# Side-chain swaps in a minibinder against a bacterial Aha1-like domain

The surface covered by this binder centres on a helical stretch rich in aromatic and small nonpolar side chains, bordered by loops, short helices and several charged residues. It belongs to a bacterial Activator of Hsp90 ATPase homologue 1/2-like C-terminal domain-containing protein. The binder, a 76-residue miniprotein, lays its first two helices across this surface.

Target sequence: MDGHPSFPDPVTKSIDIQAAPTTVWQALTDPVRMPAWMSEEPLEVVTDWAIGSPIVIRGVLHGRLRFENSGIVRVFEAGRALEYSHWSSLSRRALADAPENHVGIALRLHPSDHGTRLELYLSNLGHYAVYGHMNFYWEVTLAVLKRYCEAEAR

Starting binder: DDDDRKELLKYFKKFQKFIKEIQKYLKDNDEPDDDDEEFAIIFLEILMDQAFRFARLSGDDNFSFIAIELLKELME

Computed backbone of the complex, before any changes:
């Protein structure tokens, strides 16, 4: 792995959403709503958000490459914070499904004057390709989530 | 608005820079682990999705043009 691109780990992002925290929380946690902002291709989200229970996200990339992202719910504080682990079947040949390769995805909501400030924390990225995917995916996806929530608030 | 466009452009430049660093790493290191190299190639394909998604999000034809130019660079 010597000579690979350097990257920050962990990564923190934030975005201001002009929608009530309850609207943002619903978008973040309702498995029926989550596909609308998480992917432009078909996506299935399976979770009951019980701490210690699985969260599984299944989808298709480029209309041909099926993937399954799996994890465990670590934190679920209704209306305020959630965290789950993440490991993708797309990485299985390079990165075993083992705790040292499990990414942490955490989201925290703060009420603000005109809506909600949402903070994202990506931890244990561990590999330049995981960093690249997670960092750039979430940068775009937070903006999509903002648009989704603000349209719902109207 | 102009501030939103400038933020998107700054992010897009970071994106291009990181992609070029990955390409240089793969080119300069003839012996990366086969599984690591295969993962990195799949990852570059996934990154291209983000470029087009980013262009679509902007609603700006200039970002669509930039995404197409980035794709041409990656396909060589």
């Amino acid at each position: 792995m010597d000579g690979h691109p350097s990257f920050p780990d962990p990564v923190t992002k934030s975005i201001d959403i002009q929608a009530a925290p309850t609207t943002v929380w619903q978008a973040l946690t309702d498995p029926v709503r989550m596909p609308a902002w998480m992917s432009e291709e078909p996506l299935e989200v399976v979770t009951d958000w019980a701490i210690g229970s699985p969260i599984v996200i299944r989808g298709v990339l480029h209309g041909r490459l099926r993937f399954e992202n799996s994890g465990i719910v670590r934190v679920f504080e209704a209306g305020r914070a959630l965290e789950y682990s993440h490991w993708s079947s797309l990485s299985r040949r390079a990165l075993a499904d083992a705790p040292e390769n499990h990414v942490g995805i955490a989201l925290r909501l703060h009420p603000s004057d005109h809506g909600t400030r949402l903070e994202l924390y990506l931890s244990n990225l561990g590999h330049y390709a995981v960093y690249g995917h997670m960092n750039f995916y979430w940068e775009v996806t937070l903006a999509v989530l903002k648009r989704y929530c603000e349209a719902e608030a109207r | 608005d102009d501030d939103d466009r400038k933020e998107l452009l700054k992010y897009f430049k970071k994106f291009q820079k990181f992609i070029k660093e990955i390409q240089k790493y793969l080119k300069d290191n003839d012996e990366p682990d086969d599984d690591d190299e295969e993962f990195a190639i799949i990852f570059l394909e996934i990154l291209m999705d983000q470029a087009f998604r980013f262009a679509r999000l902007s609603g700006d034809d200039n970002f669509s043009f930039i995404a197409i130019e980035l794709l041409k660079e990656l396909m060589e």

All structures and all effects on binding described here come from computation, and none has been measured. Each round applies one or more swaps to the parent, meaning the best design so far, and is judged against it.

## The interface from Tyr128 to Val140 of the target

Round 1 makes D36E in helix 2, and the variant is predicted to bind more tightly. Binder Asp36 hydrogen-bonds to target His127 and Tyr128, whereas the longer Glu36 keeps only the bond to Tyr128. Elsewhere, binder Lys14 settles against target Phe136 and binder Glu38 against target Arg93. The benefit may come from this wider adjustment, since the local contacts do not explain it. D36E is carried forward.

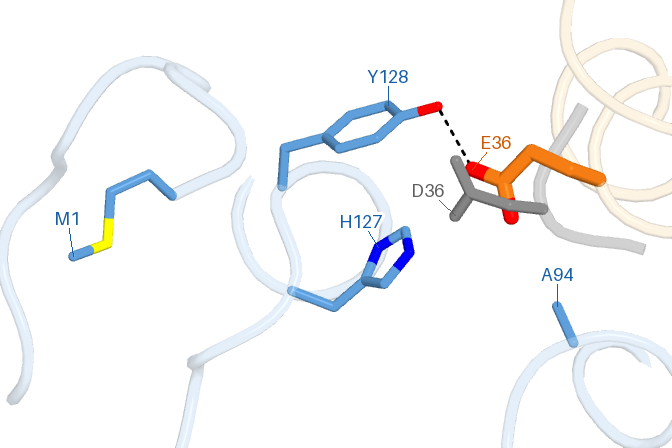
D36E, with the old side chain in gray, the new one in orange, and target residues including Ala94, His127 and Tyr128 in blue. Dashes in these pictures mark polar contacts in a single prediction; some don't hold up in repeat predictions, and the text doesn't count them.

In round 2, I22V/F54V is predicted to be harmful. Both valines keep the original partners, target Tyr128 for position 22 in helix 1 and target Val140 for position 54 in helix 2, but binder Leu57 loses its hold on target Arg147. The smaller side chains probably fill the interface less well, though neither can be singled out. The parent stays.

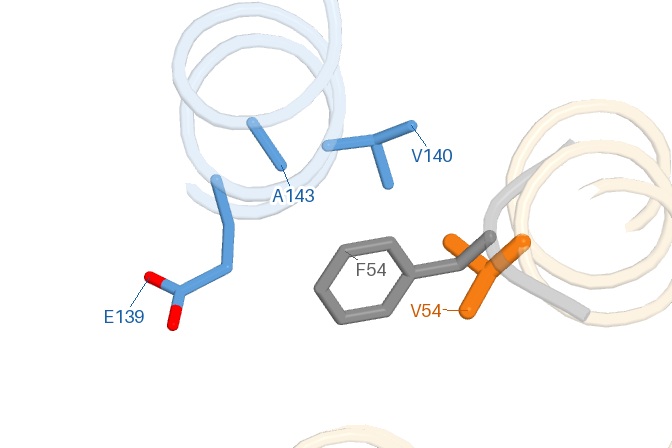
F54V beside target Glu139, Val140 and Ala143.

Round 3 introduces F18Y/A51L, giving a design predicted to bind more tightly. In helix 1, Tyr18 preserves the phenylalanine's packing against target Tyr131, Gly132 and Phe136, reaches target Phe7, and adds a hydrogen bond to the backbone of target Tyr128. Position 51 in helix 2 has no lasting target contact before or after. A ring with a satisfied hydroxyl is a plausible source of the gain, but leucine may contribute within the binder. Both swaps join the parent.

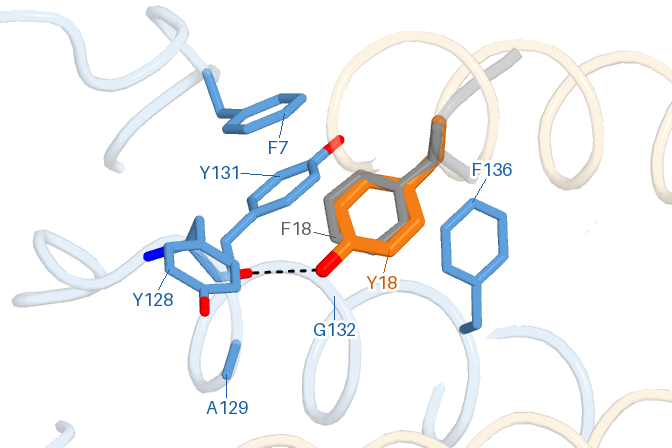
F18Y among target Phe7, Tyr128, Tyr131, Gly132 and Phe136.

## Helix 2 of the binder

Round 4 tests L57A, which is predicted to be very harmful and is dropped. Binder Leu57 rests on target Val144 and Arg147, and its backbone hydrogen-bonds to that arginine. With alanine, the binder cannot be placed reliably, so its contacts are unknown. This parent may depend on the leucine to seat the end of helix 2.

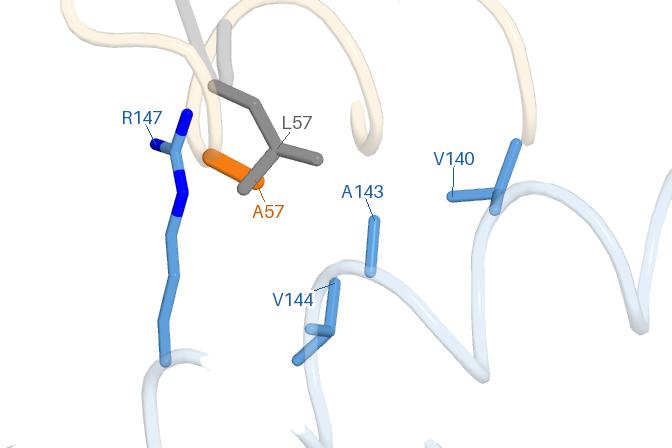
L57A with target Val140, Ala143, Val144 and Arg147.

With F43N in round 5, the binder is predicted to bind more weakly. Its Phe43 lies against target Ala129 and His133, while the small, polar Asn43 reaches only His133. Helix 1 contacts also change, with binder Tyr11 leaving target Phe136 for Ala143. Either the reduced packing or this rearrangement could account for the cost, and Phe43 is retained.

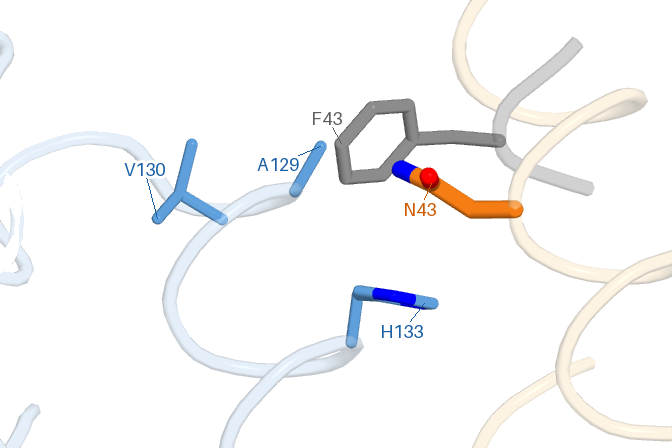
F43N facing target Ala129, Val130 and His133.

Round 6 combines I46F/R56A/L57I and is predicted to weaken binding greatly. Binder Phe46 adds target Tyr137 to its partners Leu61 and His133, and binder Ile57 adds target Ala143. However, position 57 loses its backbone hydrogen bond to target Arg147, and Ala56 cannot replace the arginine's salt bridge to target Glu40. The lost polar contacts may outweigh the added packing, but the three effects cannot be separated. None is kept.

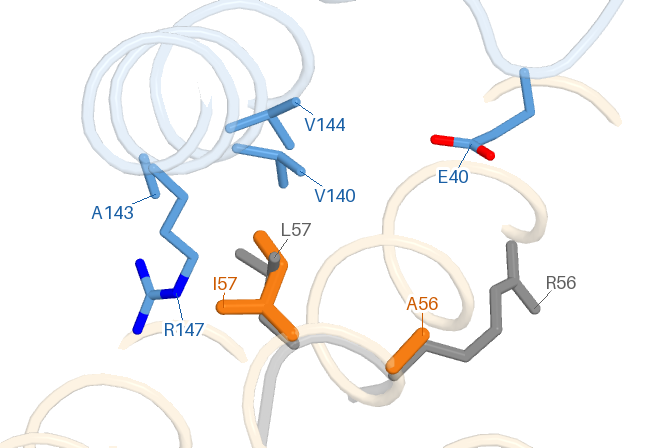
L57I and R56A near target Glu40, Ala143, Val144 and Arg147.

The charge reversal R53E, in round 7, is predicted to be strongly harmful. Binder Arg53 lies against target Val140 and Thr141 and hydrogen-bonds to Thr141 and the backbone of target Trp37. The variant yields no trustworthy model of the complex. Glutamate probably suits this site poorly because it cannot donate the same hydrogen bonds and brings negative charge near target Glu40. The parent keeps arginine.

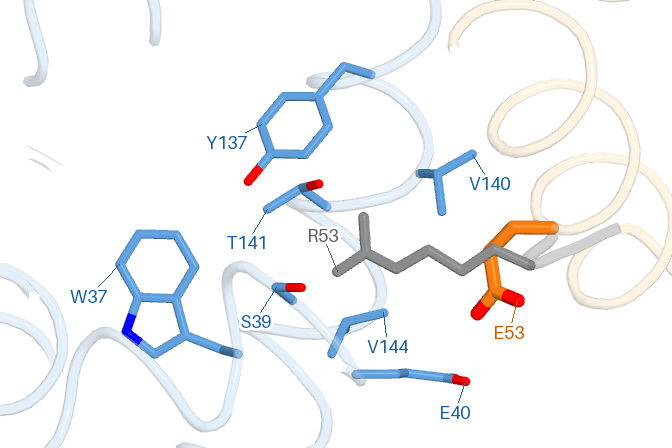
R53E with target Trp37, Glu40, Val140 and Thr141.

## Target Phe136 and the flanking edges

Round 8 makes E21F/L47V, and the result is predicted to bind more tightly. In helix 1, Glu21 touches only target Phe7, whereas Phe21 sits among target Phe7, Tyr128 and Tyr131, an aromatic cluster well suited to another ring. In helix 2, Val47 keeps the leucine's contact with target Phe136 and exchanges Gly132 for His133 and Tyr137. Binder Glu7 also gains a salt bridge to target Arg147. The pair shares the credit and enters the parent.

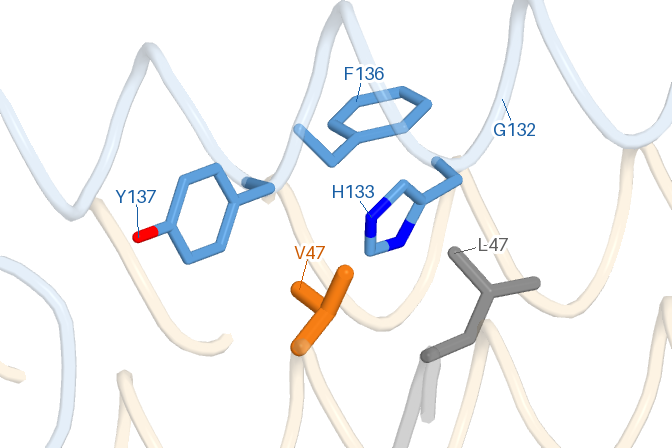
L47V against target Gly132, His133, Phe136 and Tyr137.

In round 9, K14E/E45S is predicted to be harmful and is not adopted. Lys14 in helix 1 forms a salt bridge with target Glu139, which Glu14 forfeits while still touching target Phe136. Ser45 in helix 2 only grazes target His62, where glutamate had packed. The binder shifts, and its Asp4 and Glu7 lose their salt bridges to target Arg147. Repulsion from Glu139 is a reasonable, though unisolated, explanation.

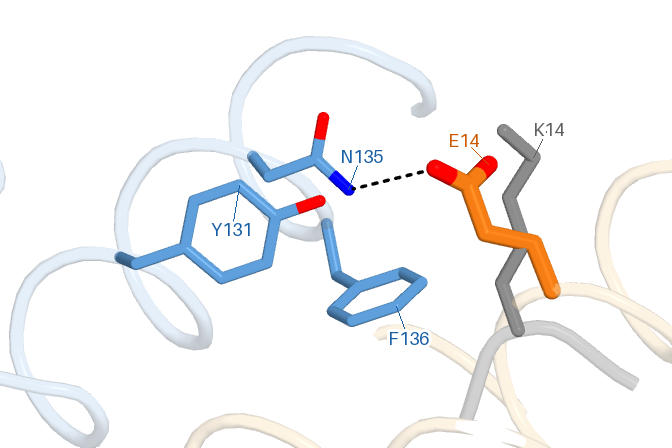
K14E near target Tyr131, Asn135 and Phe136, with the old binder superimposed on the new pose.

Round 10 applies L57A to the current parent, where it is predicted to be harmless. Binder Leu57 now packs only against target Val144, and alanine just brushes target Arg147. Unlike in round 4, there is no backbone hydrogen bond to lose here, which may explain the tolerance. The salt bridges from binder Asp4 and Glu7 to Arg147 disappear without an evident net cost. With nothing gained, Leu57 stays.

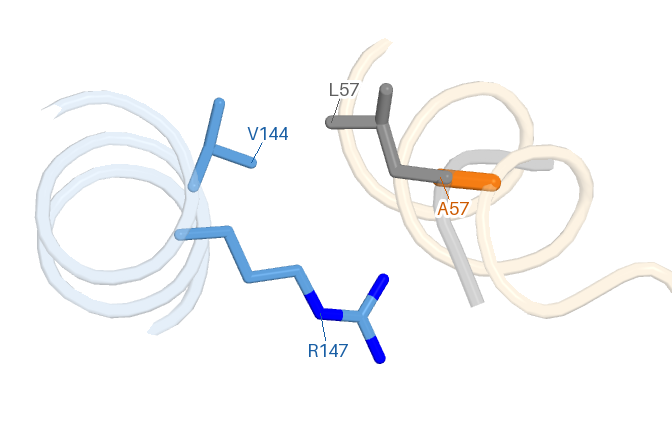
L57A beside target Val144 and Arg147.

Round 11, I22Q/R56H, leaves predicted binding about the same, and the parent stands. Binder Gln22 retains little of the isoleucine's packing against target Tyr128, and binder His56 gives up the salt bridge to target Glu40. Neither contact appears essential in this parent, which cautions against blaming round 6 on that salt bridge alone.

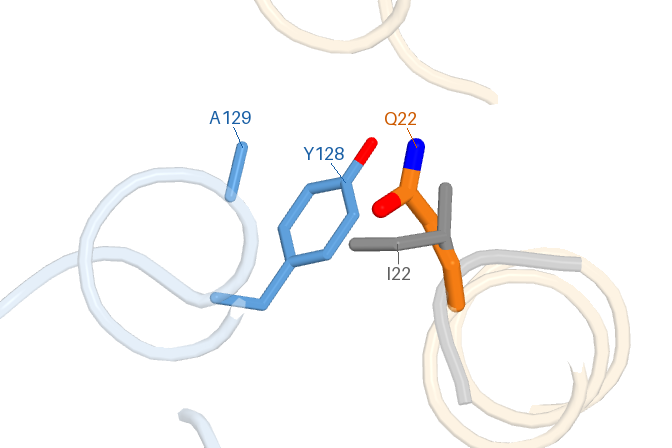
I22Q next to target Tyr128 and Ala129.

The Y18R/D35E variant of round 12 is predicted to bind far more weakly and is discarded. In the parent, Tyr18 covers target Gly132 and Phe136, and Asp35, early in helix 2, leans on target Arg93. No dependable placement emerges for the variant. A flat ring fits well over a glycine, so replacing it with a flexible, charged arginine seems more disruptive than lengthening an acid, although neither swap is tested alone.

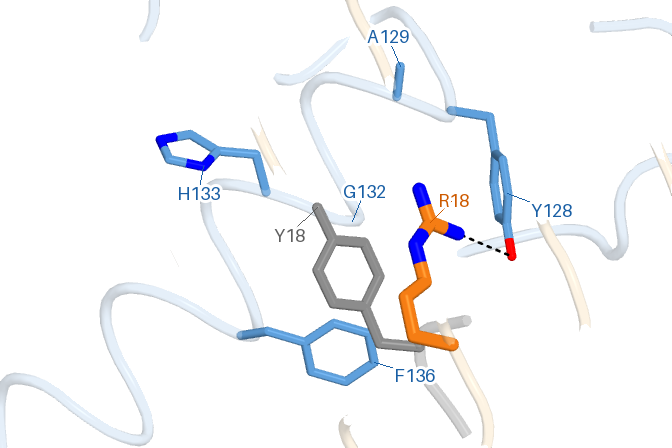
Y18R with target Tyr128, Gly132, His133 and Phe136.

## Around target His133 and Tyr137

Round 13 makes Y25V/Q50R, which is predicted to be harmful. In helix 1, Val25 still touches target Pro5 and Tyr128 but loses the tyrosine's packing and hydrogen bond with target His4. In helix 2, Gln50 hydrogen-bonds to target Thr141 and the backbones of Trp37 and Met38. Arg50 drops the Met38 bond and gains a salt bridge to target Glu40. The new charge pair apparently fails to offset the losses, and both swaps are set aside.

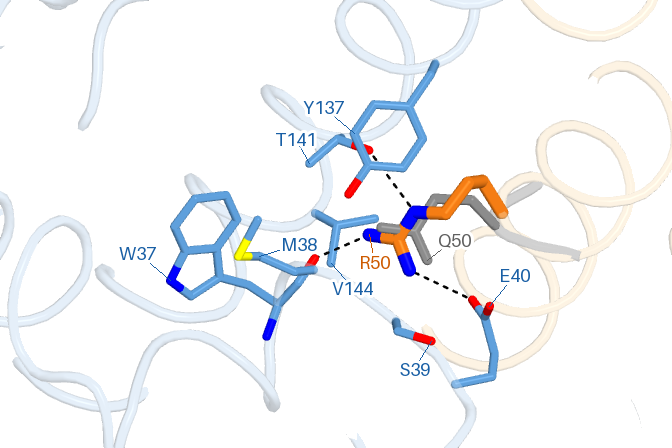
Q50R among target Trp37, Met38, Glu40, Tyr137 and Thr141.

For F43W/Q50L in round 14, the prediction is much weaker binding, so the parent is unchanged. The variant's position on the target is too uncertain to assign contacts. Binder Leu50 cannot make the glutamine's side-chain hydrogen bonds, and Trp43 may be too bulky where phenylalanine fits against target Ser88, Leu90, Val130 and His133. Either or both could be responsible.

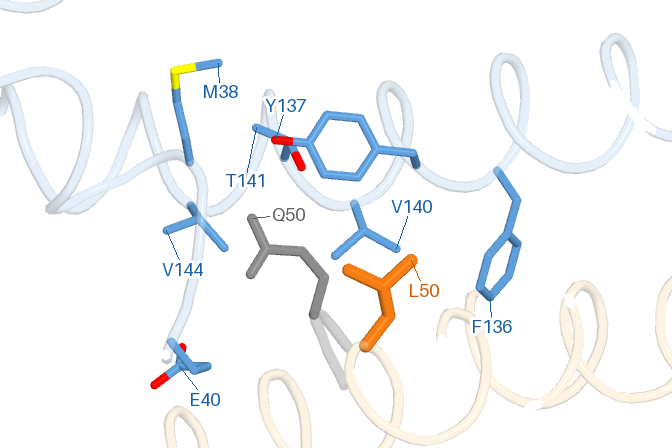
Q50L with target Met38, Tyr137, Val140 and Thr141.

Round 15 brings together A40L/E45S/V47D, all in helix 2, and the design is predicted to bind more tightly. Binder Asp47 keeps the valine's packing against target His133 and Phe136, leaves Tyr137, and adds a hydrogen bond to His133. Binder Leu40, like the alanine before it, only skims target Tyr128 and Ala129, while Ser45 largely withdraws from target His62. Binder Phe15 and Leu51 now close onto target Phe136. The histidine may offer aspartate a polar partner within an aromatic patch, but no swap is isolated. All three are carried forward.

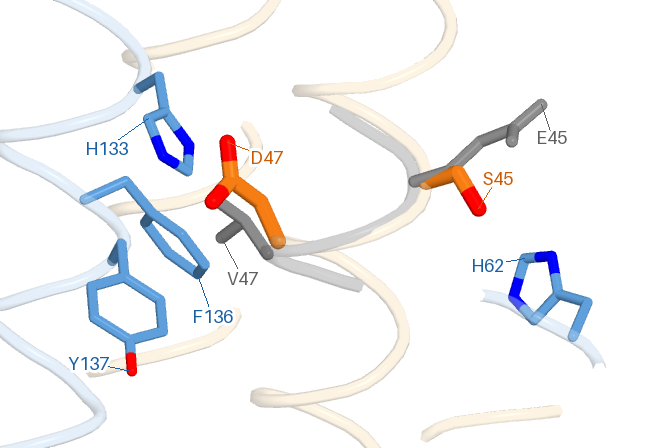
V47D and E45S with target His62, His133, Phe136 and Tyr137.

Round 16 tries F43N on this new parent, and the swap is predicted to be harmless. Binder Asn43 keeps target His133 but loses the ring's contacts with Leu90 and Val130. Meanwhile, binder Phe39 reaches target Val130, and binder Leu40 packs against target Tyr128 and Ala129. These neighbours may compensate, helped by a leucine that was absent in round 5. The swap offers no advantage and is not kept.

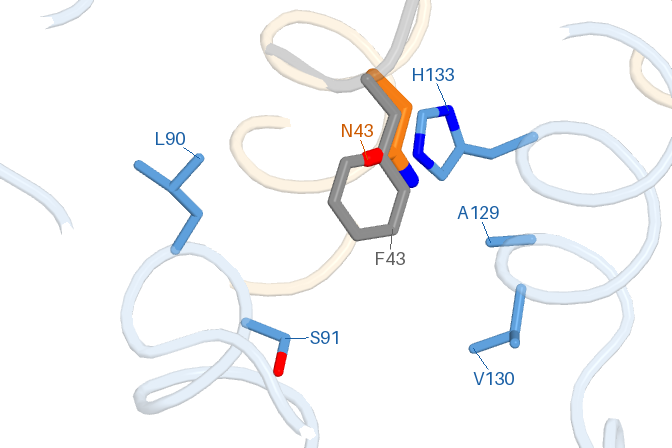
F43N near target Leu90, Ala129, Val130 and His133.

## The interface margins and the supporting scaffold

In round 17, D30P/R53G is predicted to bind about as well as the parent, which remains in place. Binder position 30 lies in a loop and has no stable target contact as either residue. Binder Arg53 now hydrogen-bonds to the backbones of target Ala36 and Ser39 and lies against Trp37, Glu40 and Val144, whereas glycine scarcely reaches Glu40. The contacts do not explain why so large a loss is tolerated. Removing the charge may be milder than reversing it, although round 7 also had a different parent.

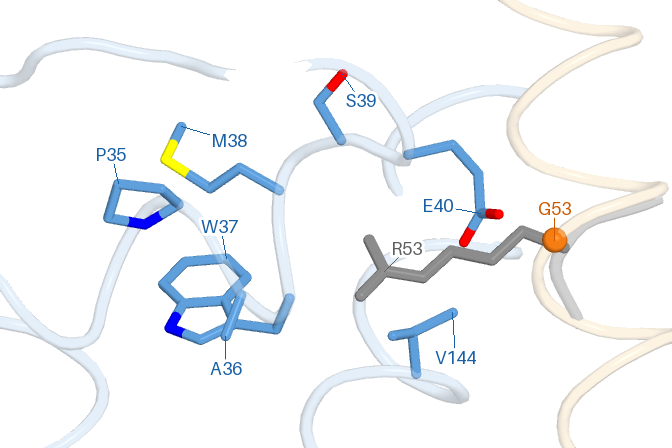
R53G beside target Ala36, Trp37, Ser39, Glu40 and Val144.

The pair F39L/R53G in round 18 is predicted to be harmless, and is not carried forward. In helix 2, Leu39 keeps the phenylalanine's contacts with target Ser91, Ala94 and Leu95 but falls short of His127 and Ala129. Binder Leu40 and Phe43 take up contact with Ala129, suggesting that neighbouring nonpolar residues can share this patch. Binder Gly53 again makes only glancing contact with target Glu40.

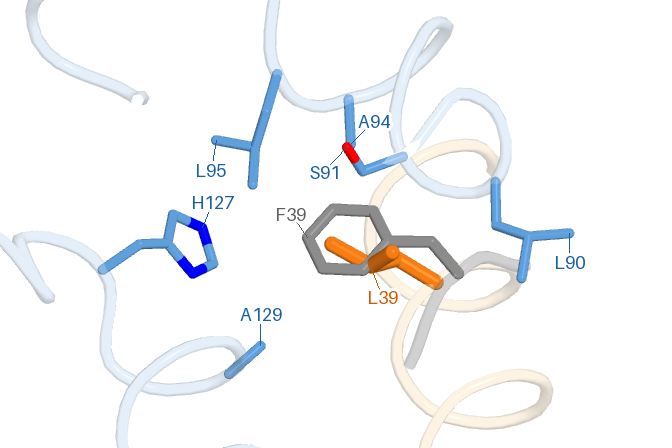
F39L with target Ser91, Ala94, Leu95, His127 and Ala129.

Round 19 makes L71K in helix 3, which is predicted to be very harmful. Neither side chain makes steady contact with the target, yet the binder shifts, and its Tyr18, Leu26 and Phe43 lose target His133, Tyr128 and Val130, respectively. The leucine probably supports the binder's own core, where a charged lysine could disturb the two binding helices. The swap is rejected.

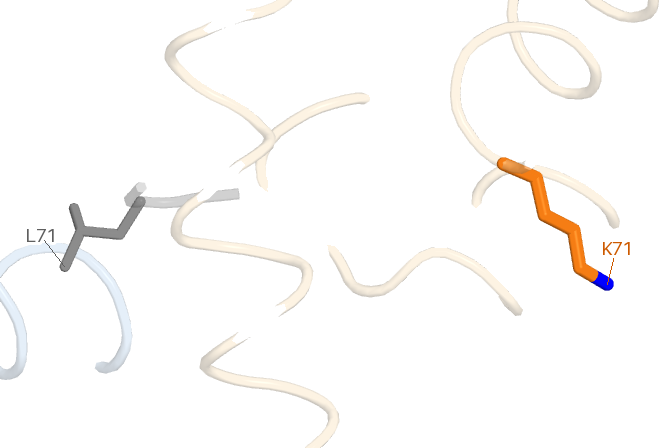
L71K, with the old binder superimposed on the new pose and no target residue near enough to be drawn.

## The interface as a whole

The best design is the one from round 15. It carries F18Y/E21F/D36E/A40L/E45S/L47D/A51L relative to the start and is predicted to bind far more tightly, with a confidently modelled interface.

Final binder: DDDDRKELLKYFKKFQKYIKFIQKYLKDNDEPDDDEEEFLIIFLSIDMDQLFRFARLSGDDNFSFIAIELLKELME

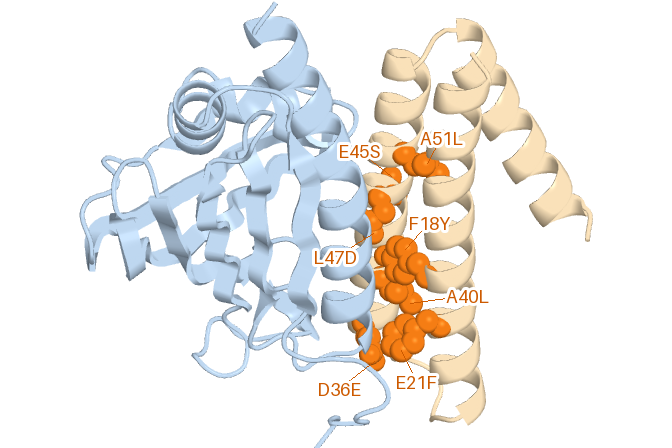
The final complex, with the target in pale blue, the binder in pale orange, and side chains that differ from the start as orange spheres.

The predictions favor an aromatic face on binder helix 1, with Tyr18 over target Gly132, His133 and Phe136, and Phe21 among target Phe7, Tyr128 and Tyr131. They also favor keeping binder Tyr25 beside target Tyr128 and a positive Lys14 opposite target Glu139. Along helix 2, they favor polar side chains where the target offers a partner: Glu36 at target His127 and Tyr128, Asp47 at target His133, and Gln50 at target Thr141 and the backbones of Trp37 and Met38. Nonpolar binder residues at 39, 43, 46 and 54 fill the surrounding space. Most of these preferences rest on swaps made in combination.

The changes to avoid are an acid at binder position 53 and a lysine in place of the supporting Leu71. With less certainty, the predictions also disfavor an acid at 14, arginine at 18, and arginine or leucine at 50. Binder positions 22, 39, 53 and 56 each tolerate some substitution in later parents. Smaller side chains at 43 and 57 are predicted to be harmful in one parent and harmless in another, so Phe43 and Leu57 are the safer choices unless the rest of the interface can do without them.